# Nanobody variants against the RQC P-site tRNA stabilizing factor

The target is the bacterial RQC P-site tRNA stabilizing factor.

Target sequence: MRLDLFLKISRLIKRRTLAKEYCEKGLVKVNGEVGKPGKKVREGDIIELETPEGYRKVEILKIPSGNVSKKEASSLYRILEERRWLE

Starting nanobody, numbered sequentially rather than by an antibody scheme: QVQLQESGGGLVQAGGSLRLSCTTSGFDFSTYAMSWFRQAPGEEREFVGAILVIFDVTYYADSVKGRFTISRDNAKNTFYLQMNSLKTEDTAVYYCAAGTIPSRRTEEYDYWGQGTQVTVSS

Folding the sequences together gives this model.
């Protein structure tokens, strides 16, 4: 699955166009390297994400076949590290 | 080489306004958090506010929320602190700083200006 699509489906980033923008700005890393929007991701990959709210590091647990419910979206990954800015 | 230079400090009466500038050179704005700190005599440096440039999102200390505004001018490589409704408690040396994340902790900032004095008289 494309990185930008996974970020949207998992609800780590709200919209796919915003996920593309974050990837293009170097705000998303896959396994320690800056991930382009079209990078293929798979189960076990580590995503690091910088947002206005803070930093998240997650492990991909499941690649869905399509869109998922809000409840299911949070089950697609495991949070390894999470930090809010200015706390 | 990275340089930060504050300007715009001075003497102002309580209730007045002042705008500080931080002119920057030698680095790429798009990846930095730019912050304002202040230090009153005998005190540690205190966080005032920050801008996370890539998102154009601002953060403020509670003591200045609603009175101070951070902005930028990309063409001039300059960041601003607009200070309104100034109080005598705002009297300090004001510093701009640059780091990769916005933080209240001085240790998270790699580059600092020399400071500009703001004095608020009653």
């Amino acid at each position: 699955m494309r990185l930008d699509l996974f970020l949207k489906i998992s609800r780590l980033i709200k919209r796919r166009t915003l996920a593309k923008e974050y990837c293009e700005k170097g705000l998303v890393k896959v396994n320690g390297e800056v991930g382009k929007p079209g990078k293929k991701v798979r189960e076990g990959d580590i995503i690091e994400l910088e947002t206005p709210e803070g930093y998240r590091k997650v492990e991909i647990l499941k690649i869905p076949s399509g869109n998922v419910s809000k409840k299911e979206a949070s089950s697609l990954y495991r949070i390894l590290e999470e930090r809010r800015w200015l706390e | 080489q990275v340089q930060l230079q504050e300007s715009g400090g001075g003497l102002v009466q309580a209730g007045g306004s002042l705008r500080l500038s931080c002119t920057t050179s030698g680095f790429d704005f798009s990846t930095y958090a730019m912050s304002w700190f202040r230090q009153a005599p005998g005190e540690e440096r205190e966080f005032v506010g920050a801008i996370l440039v890539i998102f154009d999102v601002t953060y403020y200390a509670d003591s200045v929320k609603g009175r101070f505004t951070i902005s930028r001018d990309n063409a001039k490589n300059t960041f601003y602190l607009q200070m309104n409704s100034l109080k005598t408690e705002d009297t300090a040396v004001y510093y701009c700083a640059a780091g990769t994340i916005p933080s209240r902790r001085t240790e998270e900032y790699d580059y600092w200006g020399q400071g500009t004095q703001v004095t608020v008289s009653s």

All structures and effects on binding described here are computed, not measured.

## The CDR3 loop

Problem: The starting nanobody is the first baseline. What does P102V, in its CDR3, do to predicted binding?

Solution: It is predicted to weaken binding. Binder P102 rests against target W85 and L86, whereas the valine variant cannot be placed reliably on the target. Valine is also nonpolar, so what is missing may be the shape of the proline ring or its restraint on the backbone.

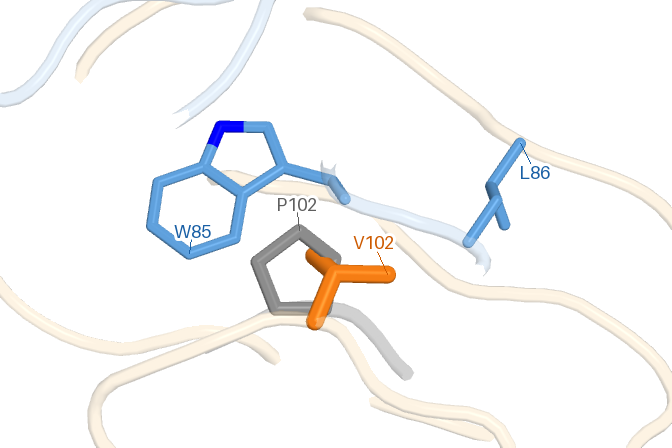
P102V beside target W85 and L86, with the old side chain in gray, the new one in orange and target residues in blue. Each close-up shows one of several predicted models, with close polar atoms joined by dashes; the discussion ignores those that don't recur across predictions.

Problem: T100R puts a long, positively charged side chain into CDR3. How does this variant fare?

Solution: Predicted binding is improved, and T100R enters the baseline. The threonine has no lasting contact with the target, while the arginine just reaches target E50. The contact is marginal, but attraction between opposite charges is a plausible source of the gain.

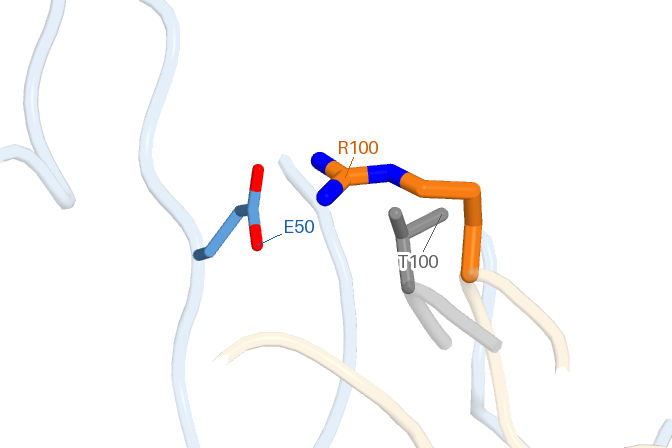
T100R shown with target E50.

Problem: What follows when P102G replaces the CDR3 proline with glycine?

Solution: The variant is predicted to bind far worse, so proline stays. No dependable bound structure emerges. Glycine removes the ring that meets target W85 and L86 and also frees the backbone, which may explain why it costs more than valine.

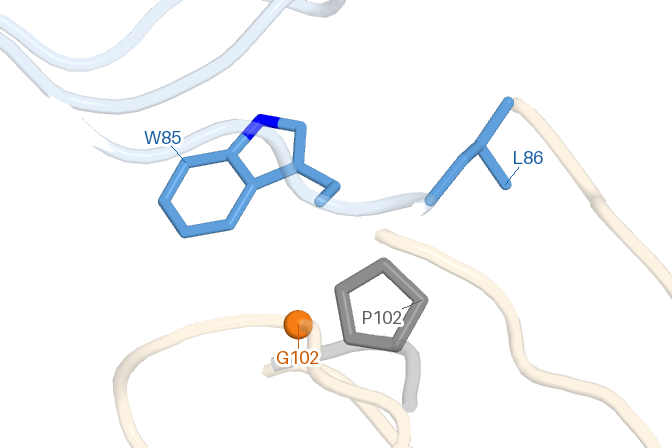
P102G shown with target W85 and L86.

## CDR2 and the rim of the interface

Problem: F55Y adds a hydroxyl to an aromatic ring in CDR2. Is it expected to help, hurt or make no difference?

Solution: It is expected to hurt badly and is not kept. Binder F55 sits among target Y22, L27, E50, T51 and P52. The tyrosine variant has no trustworthy placement, so it is only an inference that this largely nonpolar site lacks room or a partner for the hydroxyl.

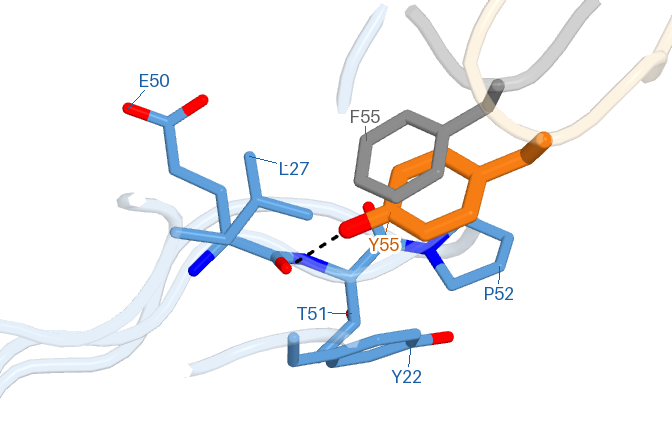
F55Y among target Y22, L27, E50, T51 and P52.

Problem: V53R exchanges a small nonpolar CDR2 residue for arginine. What is the predicted effect?

Solution: Predicted binding is greatly reduced, and valine remains. Contacts do not explain this, since binder V53 makes no persistent contact with the target and the variant's binding geometry is uncertain. The valine may support the shape of CDR2.

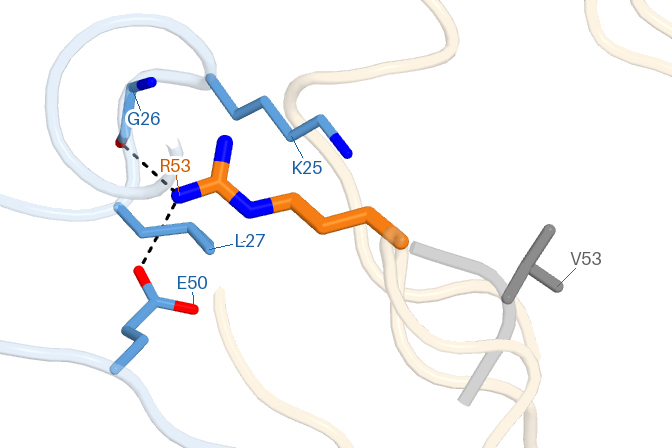
V53R shown with target K25, G26, L27 and E50.

Problem: How does I54F, which brings a larger, aromatic side chain into CDR2, compare with the baseline?

Solution: It is predicted to bind worse and is dropped. Binder I54 leans on target L27, while phenylalanine spreads across target E21, Y22, K25 and L27. The wider contact does not account for the loss, though the ring may fit awkwardly against the target helix.

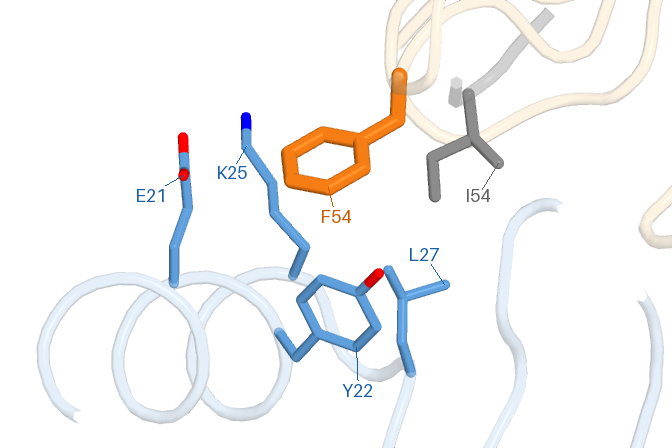
I54F beside target E21, Y22, K25 and L27.

Problem: Over in CDR3, E108W trades an acidic side chain for a bulky aromatic one. What happens?

Solution: The substitution is predicted to be harmful, and the baseline stands. Binder E108 only grazes target R83, and the tryptophan variant settles into no convincing complex. Lost charge attraction or added bulk could be responsible.

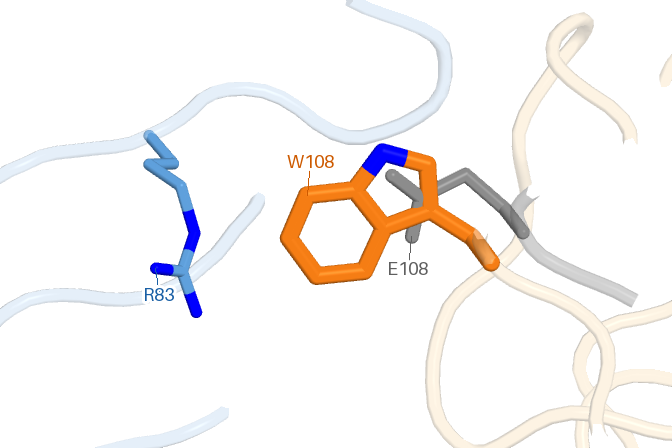
E108W shown with target R83.

Problem: Back in CDR2, what comes of giving position 54 a positive charge with I54R?

Solution: It is predicted to weaken binding, so isoleucine is retained. Nonpolar contact with target L27 gives way to a salt bridge with target E50. Binder V57 also gains contact with target P52, and binder E108 forms a salt bridge with target R83. These gains apparently do not make up for losing isoleucine, whose compact shape may fit better than either larger replacement.

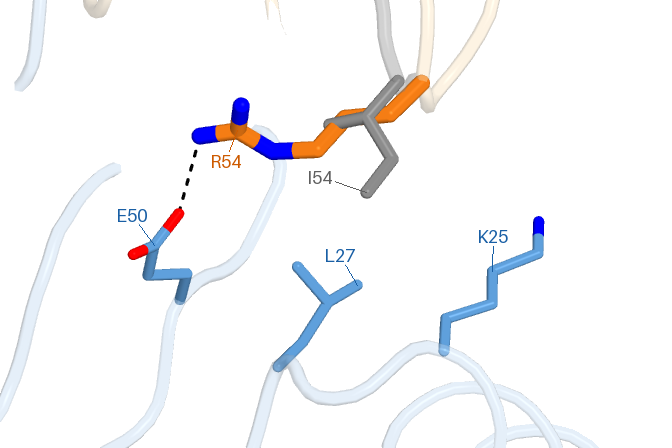
I54R shown with target K25, L27 and E50.

Problem: F55V replaces the CDR2 phenylalanine with a small, branched hydrophobic residue. How does the prediction respond?

Solution: Predicted binding is sharply reduced, and the variant is set aside. Its position on the target cannot be established. Valine is probably too short to fill the space that phenylalanine occupies between target Y22, L27, E50, T51 and P52.

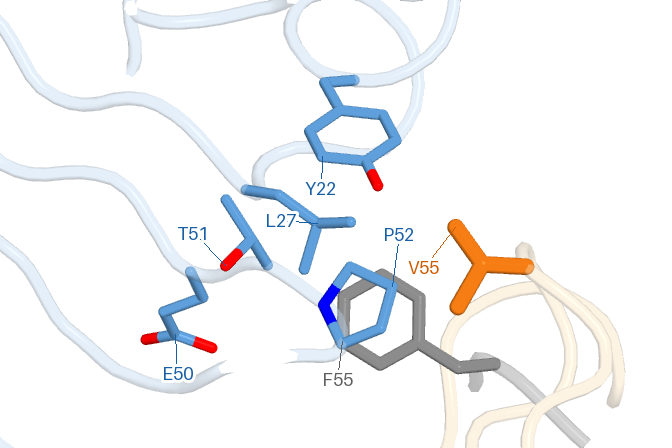
F55V among target Y22, L27, E50, T51 and P52.

## The surface around target E50, P52 and W85

Problem: L52R changes a leucine in the binder's CDR2 to arginine. What is expected?

Solution: Predicted binding is essentially unchanged, and the baseline keeps leucine. Binder L52 lies against target W85, whereas arginine forms a salt bridge with target E50. Binder I54 also gains a backbone hydrogen bond to target K25, and binder V57 meets target P52. The new interactions may roughly offset the lost contact with the tryptophan.

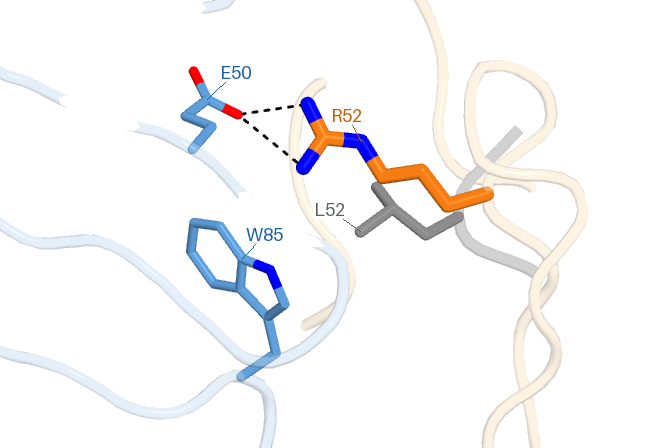
L52R shown with target E50 and W85.

Problem: How does the nanobody fare with isoleucine at CDR2 position 55, in the variant F55I?

Solution: The substitution is predicted to be harmless, but offers no clear gain and is not adopted. Isoleucine keeps contact with target Y22 and P52 while giving up L27, E50 and T51, and binder P102 loses contact with target L86. In return, binder I54 gains a backbone hydrogen bond to target K25, binder V57 contacts target P52, and binder E108 forms a salt bridge with target R83. One carbon more than valine may give just enough reach.

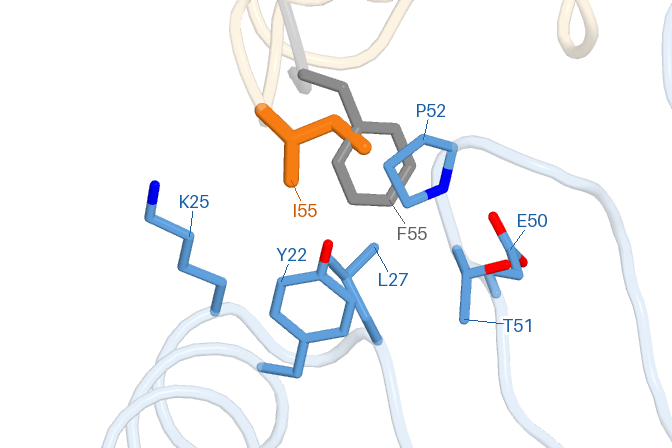
F55I among target Y22, K25, L27, E50, T51 and P52.

Problem: I101Y places a hydroxyl-bearing aromatic ring in CDR3. What is the outcome?

Solution: It is predicted to strengthen binding and joins T100R in the baseline. Isoleucine contacts only target W85. Tyrosine keeps that contact and also lies against target E50, forming a hydrogen bond to it, so it seems well suited to a surface that is part aromatic and part acidic. The variant also gains contact between binder V57 and target P52, and a salt bridge between binder E108 and target R83.

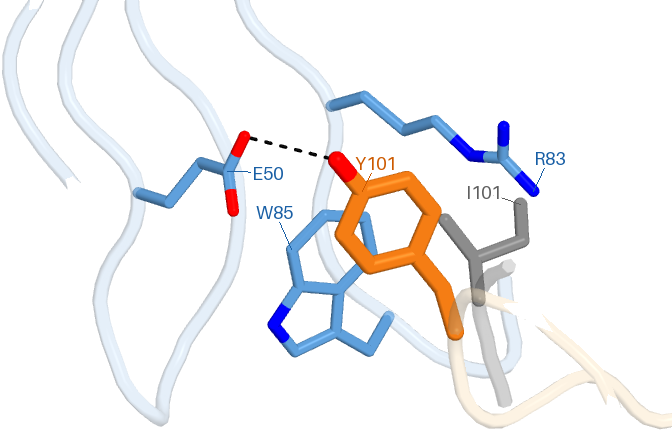
I101Y shown with target E50, R83 and W85.

Problem: What does L52F, an aliphatic-to-aromatic change in the binder's CDR2, do?

Solution: It is expected to help, and the baseline becomes L52F+T100R+I101Y. With I101Y present, the leucine only brushes target W85, whereas phenylalanine sits firmly against it. The broad, flat ring probably covers the tryptophan more fully.

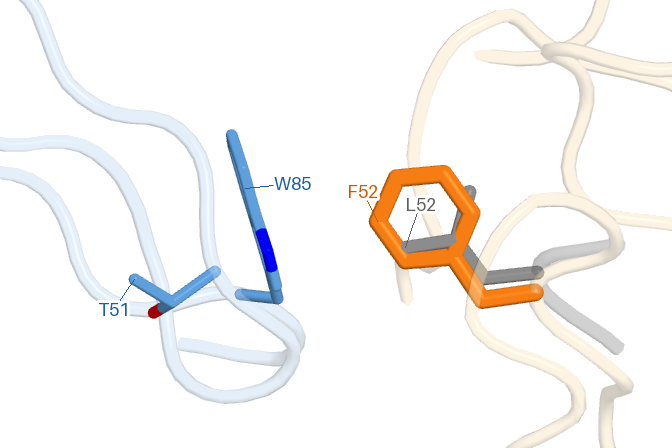
L52F shown with target T51 and W85.

Problem: F55S puts a small polar residue into CDR2. How does it compare with the new baseline?

Solution: It is predicted to bind much worse and is discarded. Phenylalanine here contacts target Y22, L27, T51 and P52, while the serine variant yields no reliable complex. Serine presumably leaves this patch unfilled and offers it little nonpolar surface.

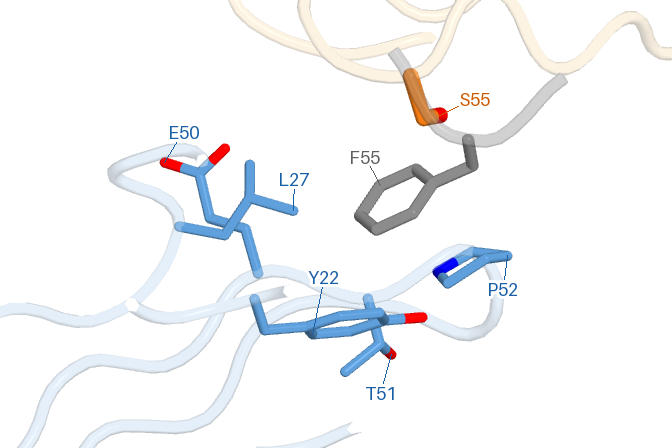
F55S among target Y22, L27, E50, T51 and P52.

Problem: What about F55M, which puts a long, flexible, nonpolar side chain at the same position?

Solution: Predicted binding is reduced, so phenylalanine stays. Methionine retains target L27, T51 and P52 and adds E50, but misses Y22. Binder P102 also loses contact with target L86. Since the tolerated F55I shares that second loss, the missing contact with target Y22 or methionine's flexibility is a likelier cause.

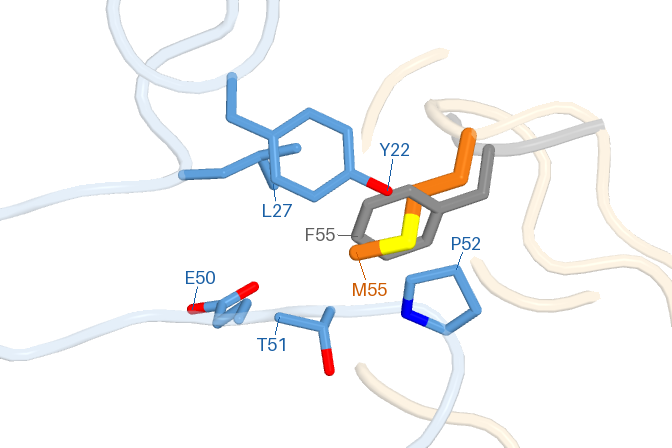
F55M among target Y22, L27, E50, T51 and P52.

## Polar side chains of CDR3 and CDR2

Problem: R100Y swaps a charged CDR3 residue for an aromatic one. What is the predicted result?

Solution: It is expected to hurt, and arginine is kept. In this baseline, binder R100 forms a salt bridge with target E50. Tyrosine, like the original threonine, finds no stable partner on the target, which suggests that positive charge and reach matter here.

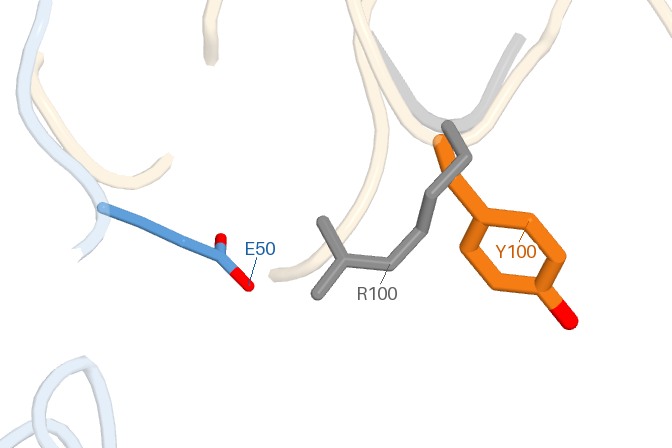
R100Y shown with target E50.

Problem: Y59F removes the hydroxyl from a CDR2 tyrosine. How does this variant fare?

Solution: The substitution is predicted to be harmful and is not carried forward. Binder Y59 forms a hydrogen bond to the backbone of target P52 and rests on target L86. Phenylalanine contacts target W85 and L86 but cannot make that bond. Binder V57 also loses target P52, and binder E108 loses its salt bridge with target R83, so the hydroxyl may help align the wider interface.

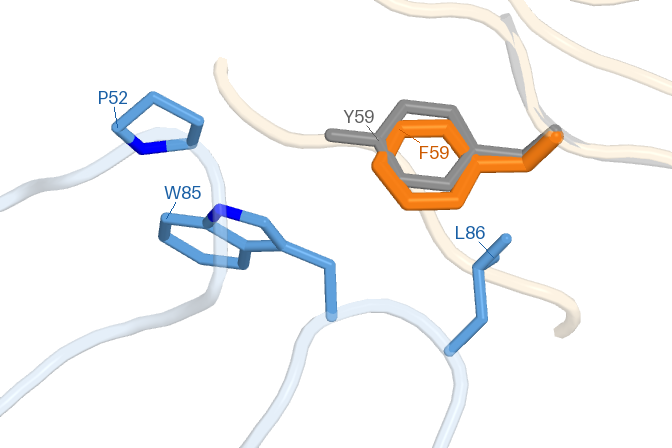
Y59F with target P52, W85 and L86, the old binder superimposed on the new pose.

## The whole interface

The best design is L52F+T100R+I101Y. It is predicted to bind far better than the starting nanobody, and its interface is modelled with confidence.

Final sequence: QVQLQESGGGLVQAGGSLRLSCTTSGFDFSTYAMSWFRQAPGEEREFVGAIFVIFDVTYYADSVKGRFTISRDNAKNTFYLQMNSLKTEDTAVYYCAAGRYPSRRTEEYDYWGQGTQVTVSS

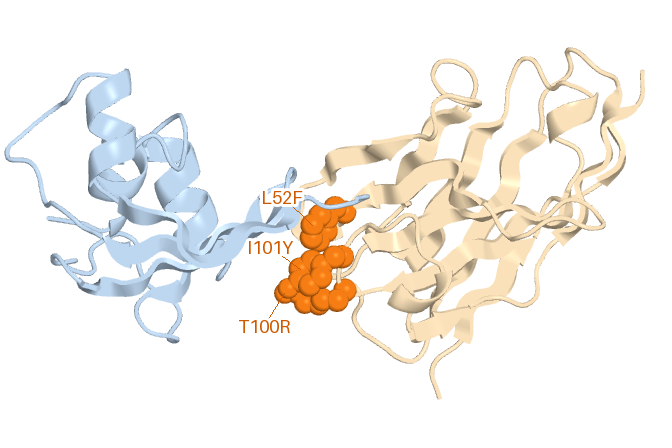
The final complex, with the target in pale blue, the binder in pale orange and side chains that differ from the start as orange spheres.

The predictions favor a binder that covers two largely nonpolar patches. At target W85, they favor aromatic rings at binder positions 52 and 101, with proline at 102. That proline also contacts target L86 and shares a backbone hydrogen bond with it. Binder Y59, R104 and framework residue F47 surround the same leucine, although R104 and F47 are not varied here. At the patch formed by target Y22, K25, L27, T51 and P52, the predictions favor isoleucine at binder position 54 and phenylalanine at 55, where isoleucine does about as well.

Around these patches, the favored polar contacts are binder R100 and Y101 with target E50, binder E108 with target R83, and the binder Y59 hydroxyl with the backbone of target P52.

The predictions argue against valine or glycine at binder position 102, against tyrosine, valine, serine or methionine at 55, and against arginine at 53 and bulkier residues at 54. They also disfavor giving up the charges at 100 and 108 or the hydroxyl at 59. An extra contact or salt bridge does not by itself improve predicted binding, and appears most useful when the existing nonpolar fit is preserved.